Shaping a nanobody against a Sel1 repeat protein

The starting design is a nanobody resting its binding loops on the helices of a Sel1 repeat family protein from a Methylococcales bacterium. Structures and outcomes here are computed predictions, not measurements.

Target sequence: MNSIESAQQYLTVAETGDVQAQFTLALMYANGHGGLVKDYIFAHKWATMAAMNGNAEAAMLVELLIPQMTHQAIEESRKMIRNCKSNKL

Starting nanobody: QVQLVESGGGLVQPGGSLRLSCAASGSISSLNAMGWYRQAPGKQRELVAHIFRSGATNYADSVKGRFTISRDNAKNTVYLQMNSLKPEDTAVYYCNEISLARLVFGPPEGDPSKSWGQGTQVTVSS

Structure prediction before any mutation:
Amino acid sequence: MNSIESAQQYLTVAETGDVQAQFTLALMYANGHGGLVKDYIFAHKWATMAAMNGNAEAAMLVELLIPQMTHQAIEESRKMIRNCKSNKL
Amino acid sequence: QVQLVESGGGLVQPGGSLRLSCAASGSISSLNAMGWYRQAPGKQRELVAHIFRSGATNYADSVKGRFTISRDNAKNTVYLQMNSLKPEDTAVYYCNEISLARLVFGPPEGDPSKSWGQGTQVTVSS
Repeated sequence: MNSIESAQQYLTVAETGDVQAQFTLALMYANGHGGLVKDYIFAHKWATMAAMNGNAEAAMLVELLIPQMTHQAIEESRKMIRNCKSNKL
Repeated sequence: QVQLVESGGGLVQPGGSLRLSCAASGSISSLNAMGWYRQAPGKQRELVAHIFRSGATNYADSVKGRFTISRDNAKNTVYLQMNSLKPEDTAVYYCNEISLARLVFGPPEGDPSKSWGQGTQVTVSS
């Protein structure tokens, strides 16, 4: 096992607010890389958080994801973002 | 439109190190990644690492912990530091620009609009 290569480690770092980890995790969800199942809702969530923290690549990822998502999926992602900002989850 | 020149390959023993360089002339989109790919004889080209202008990186599982991609935006150059080289790393190494859309929706190796340089040969001989 390599020491810092699991999606779980990126999640831990992304939860501390690390912008590059947030963007990397968003990409992993968007393409199903790193042992993650592809999930545009989580991809949108993490990309939006990275974009809000100034990552321009993440802002473009959000723009690429939105046309692939239903309105309900986008709302679910926005709910997750709101919960993270309010509750430290 | 963008011309990419790979260099730094060579013959090394197992466990050795090499540093590859990719010099780009012309415009690279600020939102695209730059990637290193490799192609061993009889195999399909595979992406081994990529890096965004912001510094965000990703690696194929087969090279994690041994290879480090970096970039110097002022020199328009991307590097691949390869440590702990194995015979399985023997391949021609190529660099290229990778759109974010291709990283998300399609395999970067399958972009028919890409043109490739001659690459740089890495041979790890036991």

Numbering is sequential along each chain. The binder's CDR1 meets the target around Met60, CDR2 around Phe23 and Glu57, and CDR3 around Leu64. Each variant mutates the running best, initially this design.

How does Gly55Glu + Asn58Trp + Phe105Tyr rate? Gly55 and Asn58 only graze the target, while Phe105 packs against its Leu64 and Gln68. Most likely very harmful. No reliable pose emerges, so the cause is unclear.

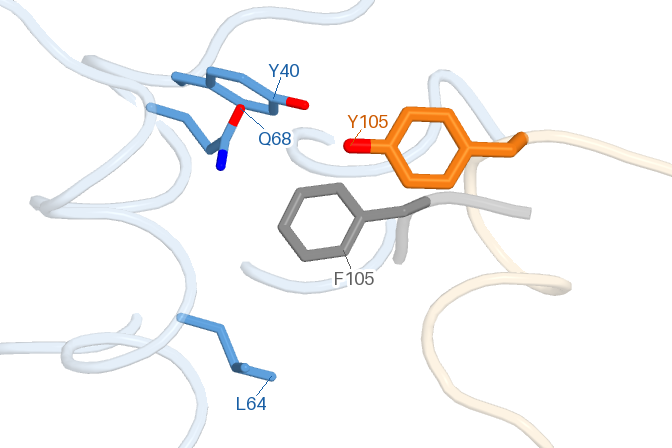
Phe105Tyr overlaid on the earlier pose, old side chain gray and new orange, with target Tyr40, Leu64 and Gln68 in blue. The close-ups each come from a single predicted structure, whose polar contacts are dashed; the text counts only contacts that most of the models share.

What does Phe52Asn + Arg53His + Leu100Lys do to engagement? Phe52 lies against target Phe23, Leu27 and Glu57, Arg53 brushes that glutamate, and Leu100 sits on target Met60, Leu61 and Leu64. Much weaker engagement is predicted. The pose is uncertain, but polar replacements plausibly suit these greasy patches poorly.

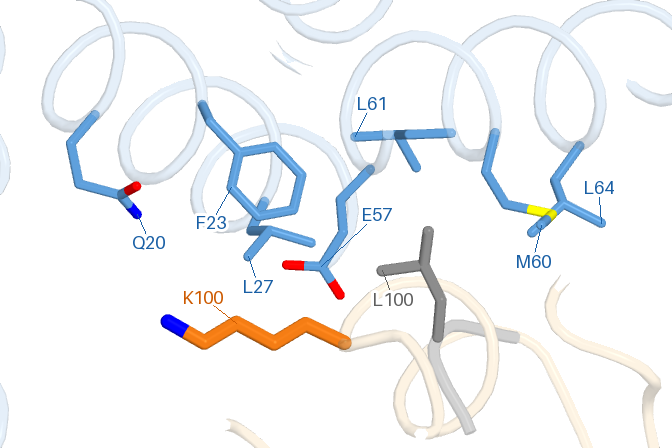
Leu100Lys with target Met60, Leu61 and Leu64.

How does Gly55Asp + Leu100Tyr + Phe105Trp alter the interaction? Gly55 skims target Gln20, while the other two share target Leu64. The predicted interaction is greatly diminished. Larger rings might crowd that helix, though no dependable pose shows it.

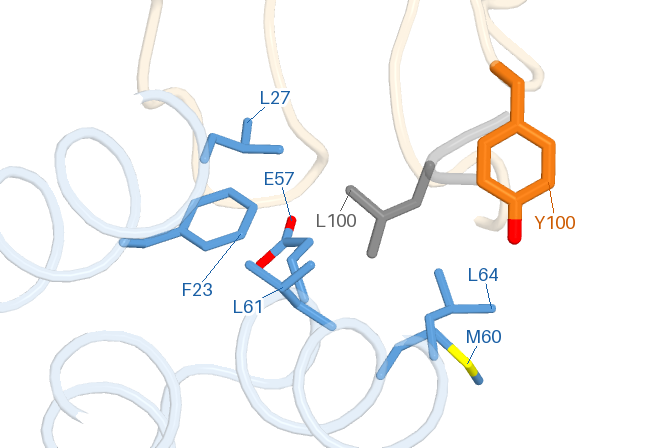
Leu100Tyr overlaid on the earlier pose near target Leu61 and Leu64.

Which is predicted to bind more strongly, Leu31Phe + Phe52Leu + Ser54Gly + Asn58Asp or the running best? Leu31 packs on target Ala56, Glu57 and Met60, Phe52 covers target Phe23, and Asn58 is peripheral. Ser54 hydrogen-bonds to target Gln20 through backbone and to Glu57 through backbone and side chain. The running best is predicted stronger. The variant's placement is unresolved, but glycine cannot supply serine's hydroxyl.

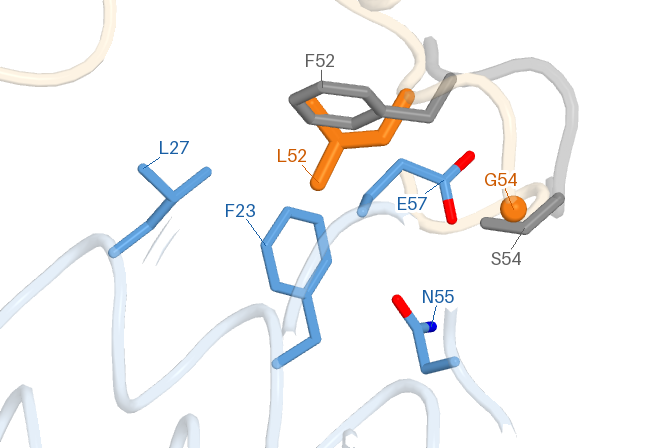
Phe52Leu and Ser54Gly overlaid on the earlier pose near target Phe23 and Glu57.

Does Leu31Val + Ser54Thr + Ala56Ser + Leu103Gly help or harm? Besides the Leu31 and Ser54 contacts, this involves Ala56, against target Phe23, and Leu103, with a backbone hydrogen bond to target Asn31. Very harmful, most likely. No convincing pose remains, even though threonine keeps a hydroxyl.

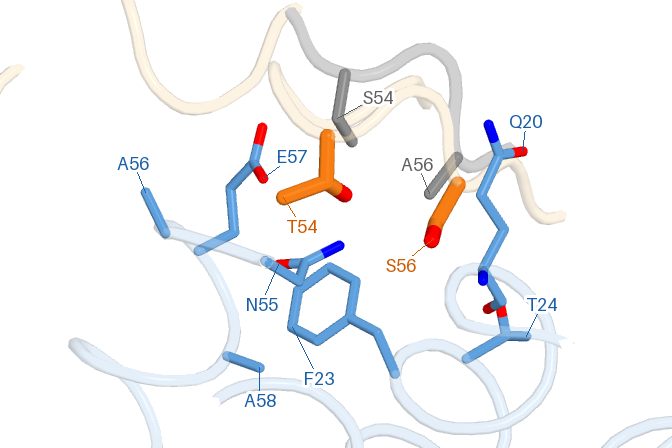
Ser54Thr and Ala56Ser overlaid on the earlier pose near target Gln20, Phe23 and Glu57.

What follows from Gly55Leu + Leu103Phe? The old residues adjoin target Gln20 and Asn31, respectively. Engagement is expected to be far weaker, with no trustworthy pose to explain why.

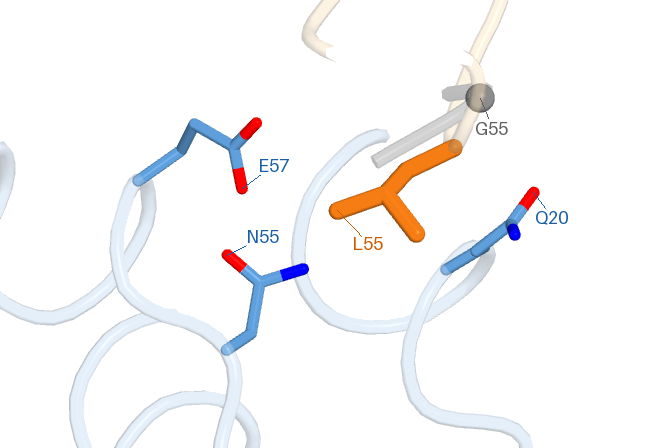
Gly55Leu overlaid on the earlier pose near target Gln20.

How does Phe52Tyr + Asn58Ala + Leu100Met change the interaction? Phe52 and Leu100 cover hydrophobic patches, while Asn58 grazes target Thr24, Met28 and His33. The modelled interaction is sharply diminished. The pose is unsettled, so chemical similarity is apparently no guarantee.

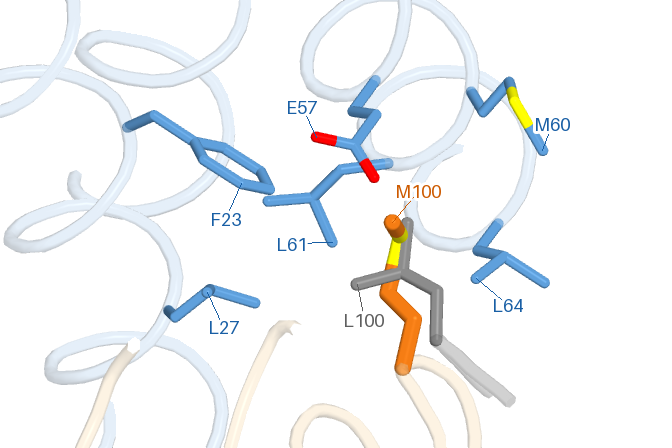
Leu100Met with target Met60, Leu61 and Leu64.

Where does Thr57Tyr + Leu100Tyr + Phe105His rank? Thr57 brushes target Tyr10 and Thr24, and the others pack around target Leu64. The running best is predicted to bind far more strongly. Disturbing that packing may be responsible, but the variant cannot be placed reliably.

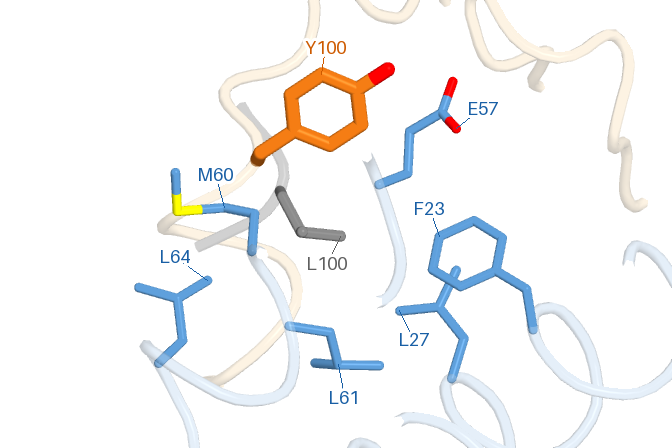
Leu100Tyr overlaid on the earlier pose near target Met60 and Leu64.

How should Gly55Leu + Asn58Pro + Leu100Asp be rated? The first two positions touch lightly, while Leu100 lies on the target's Met60 patch. Most likely very harmful. The pose is doubtful, and burying a negative charge near target Glu57 would plausibly be costly.

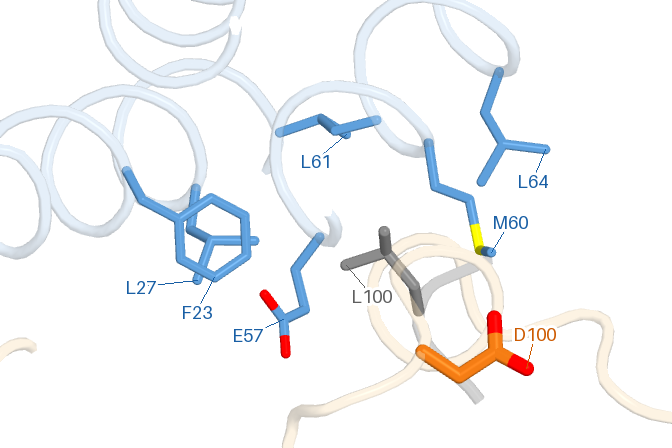
Leu100Asp with target Glu57, Met60 and Leu61.

What happens to engagement with Leu31Gly + Phe52Trp + Leu103Phe + Phe105Trp? The old residues contact target Met60, Phe23, Asn31 and Leu64, respectively, among others. Stronger engagement is predicted, and this becomes the running best. Gly31 only skims target Met60, while Trp52 keeps phenylalanine's partners. Phe103 trades the Asn31 bond for packing on target Leu27, and Trp105 adds a hydrogen bond to target Tyr40. The binder's Arg53 gains a backbone bond to target Glu57. Broader aromatic cover around target Leu27 may help, though no mutation is isolated.

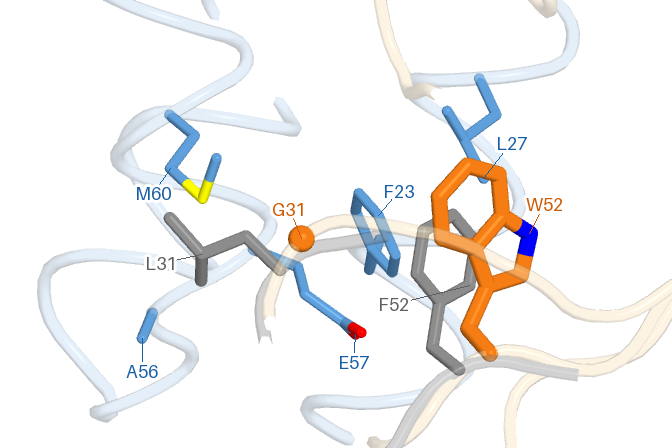
Phe52Trp and Leu31Gly with target Phe23, Leu27, Glu57 and Met60.

How does Ser54Asn + Phe103Leu affect the interaction? Ser54 bonds to target Gln20 and Glu57, and Phe103 rests on target Leu27. The predicted interaction is much diminished, with no clear pose. Disrupted hydrogen bonds or lost ring packing could each account for it.

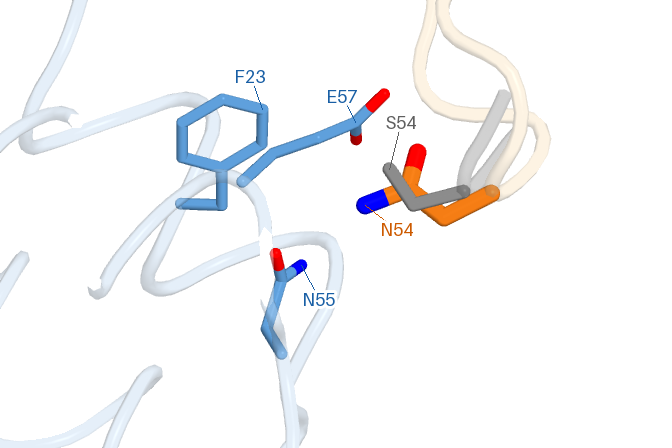
Ser54Asn overlaid on the earlier pose near target Glu57.

Which is expected to be stronger, Ala56Val + Asn58Gly + Trp105Phe or the running best? Ala56 touches target Phe23, Asn58 now has no lasting contact, and Trp105 bonds to target Tyr40. The variant is predicted stronger and is carried forward. Val56 packs on both Gln20 and Phe23 of the target, and the binder's Val104 reaches target Leu64. Gly58 stays free, and Phe105 keeps its packing without the Tyr40 bond. That bond seems dispensable, and valine may fill space better.

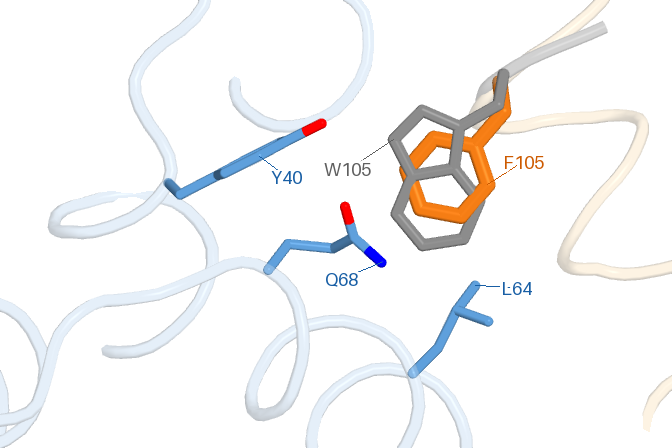
Trp105Phe with target Tyr40, Leu64 and Gln68.

How does Gly31Asn + Ser54Tyr + Tyr59Gln + Leu100Ile rate? Gly31 skims target Met60, Ser54 bonds to target Glu57, Tyr59 has no stable partner, and Leu100 occupies its usual patch. Very harmful, most likely. Asn31 packs on target Met60 and Ile100 extends to target Glu57, but Tyr54 bonds only to target Gln20, through backbone. Val56 loses target Phe23, and Val104 loses target Leu64. These losses, with the Glu57 bonds, probably outweigh the gains.

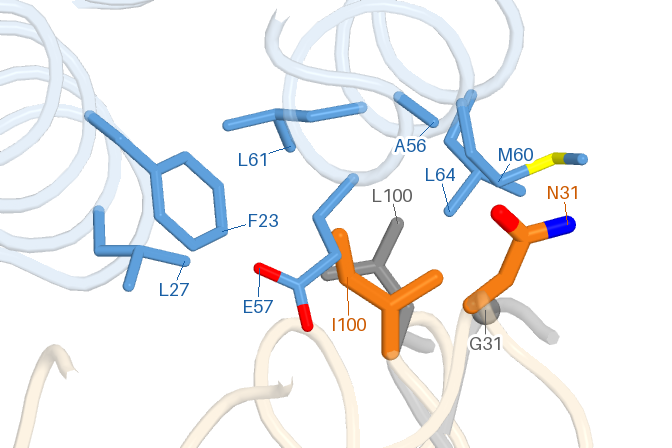
Leu100Ile and Gly31Asn with target Glu57, Met60 and Leu61.

What would Val56Ala + Gly58Tyr + Leu100Pro + Phe105Tyr do? Val56 packs on target Gln20 and Phe23, Gly58 is free, and the others share target Leu64. Far weaker engagement is expected. No firm pose results, though alanine and proline both offer less packing surface.

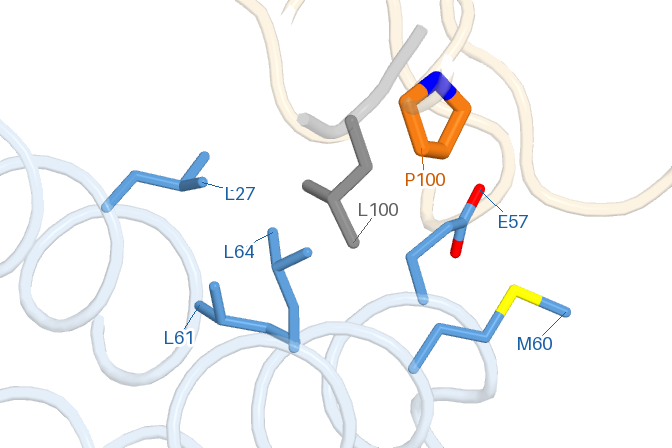
Leu100Pro overlaid on the earlier pose near target Met60, Leu61 and Leu64.

How does Gly31Arg + Tyr59Leu + Leu100Phe + Val104Tyr alter the interaction? Gly31 and Leu100 adjoin target Met60, Tyr59 is unengaged, and Val104 packs on target Ala30 and Leu64. The computed interaction is greatly diminished. Crowding is possible, but the pose is too uncertain to tell.

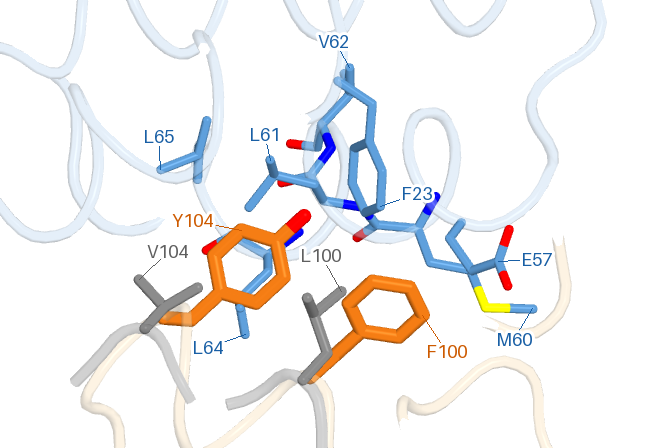
Leu100Phe and Val104Tyr overlaid on the earlier pose near target Leu61 and Leu64.

Where does Ser30Arg + Gly55Leu rank against the running best? Ser30 brushes target Glu57 and Met60, and Gly55 brushes target Gln20. The variant is predicted stronger and takes over. Arg30 only grazes target Met60, and Leu55 target Gln20, so contacts do not explain the gain. Gly55Leu appeared in poorer variants earlier, suggesting that its context matters.

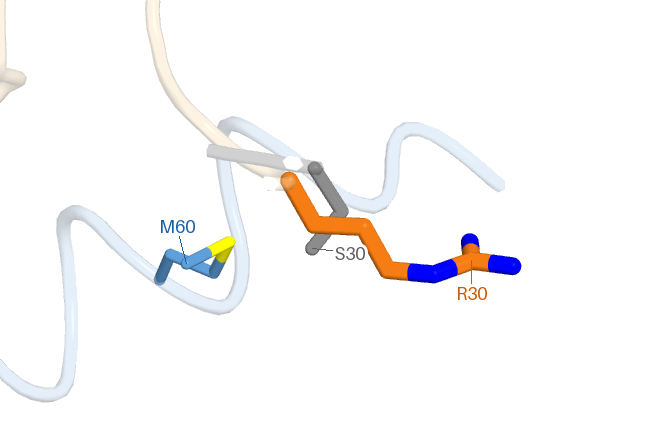
Ser30Arg with target Met60.

Does Ser54Phe + Leu55Ile + Leu100Pro + Phe103Trp help or harm? Ser54 bonds to target Gln20 and Glu57, Leu55 skims that glutamine, and Leu100 and Phe103 cover target Leu61 and Leu27, respectively. Most likely very harmful. The binder shifts: Ile55 meets target His33, Trp103 adds target Asn31, and Phe105 gains target Tyr40 and Leu65. However, Pro100 barely reaches the target, Val56 loses its packing, and the hydrogen bonds from positions 53 and 54 vanish. The new contacts seem unable to replace those anchors.

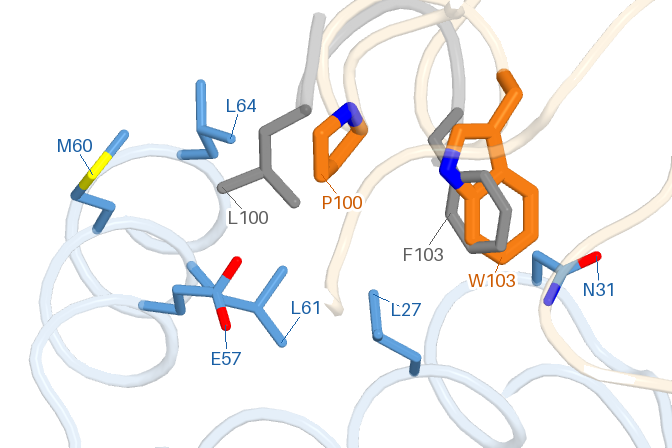
Leu100Pro and Phe103Trp with target Leu27, Asn31 and Leu64.

What does Gly31Asp + Leu55Tyr mean for engagement? Gly31 lightly touches target Glu57 and Met60, and Leu55 target Gln20. Predicted engagement is much weaker. Aspartate might repel that glutamate, but no reliable pose confirms it.

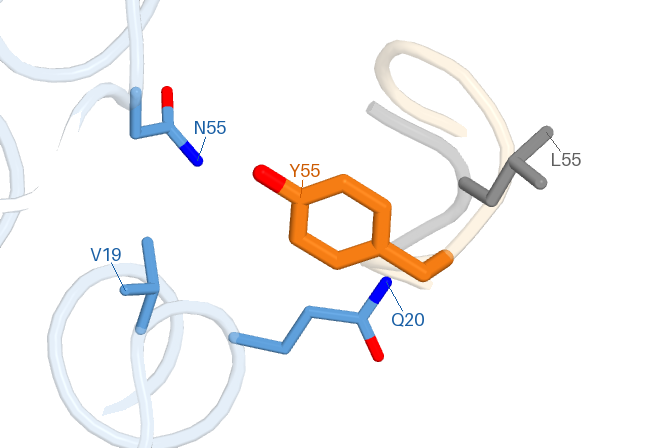
Leu55Tyr overlaid on the earlier pose near target Val19 and Gln20.

The best design overall carries Ser30Arg + Leu31Gly + Phe52Trp + Gly55Leu + Ala56Val + Asn58Gly + Leu103Phe. It is predicted to bind far better than the start, with a confidently modelled interface.

Final nanobody: QVQLVESGGGLVQPGGSLRLSCAASGSISRGNAMGWYRQAPGKQRELVAHIWRSLVTGYADSVKGRFTISRDNAKNTVYLQMNSLKPEDTAVYYCNEISLARFVFGPPEGDPSKSWGQGTQVTVSS

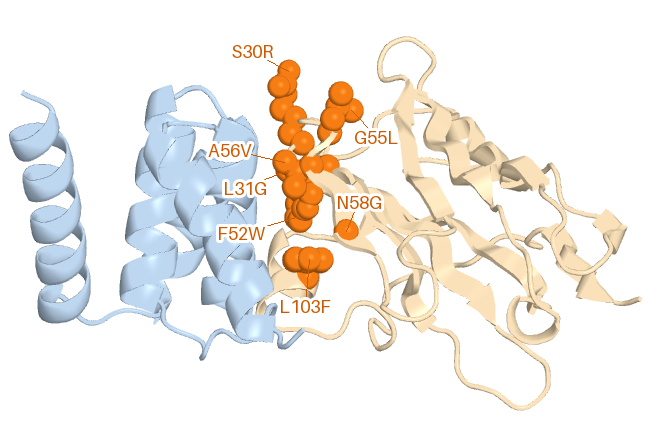
The final complex, target pale blue and binder pale orange, with changed side chains as orange spheres.

The predictions favor hydrophobic cover anchored by hydrogen bonds. The binder's Trp52 and Phe103 lay rings against target Leu27, with Trp52 and Val56 covering target Phe23. Small, polar Ser54 and the backbone of Arg53 hold target Glu57. Leu100 fits target Met60, Leu61 and Leu64, while nonpolar Ala101, Val104 and Phe105 surround that last leucine.

The predictions also favor leaving Ser54 and Leu100 alone, since every variant replacing either fares worse, although always alongside other mutations. Avoid charge or large rings at position 100, bulk at 54, and new peripheral contacts that come at the expense of these anchors.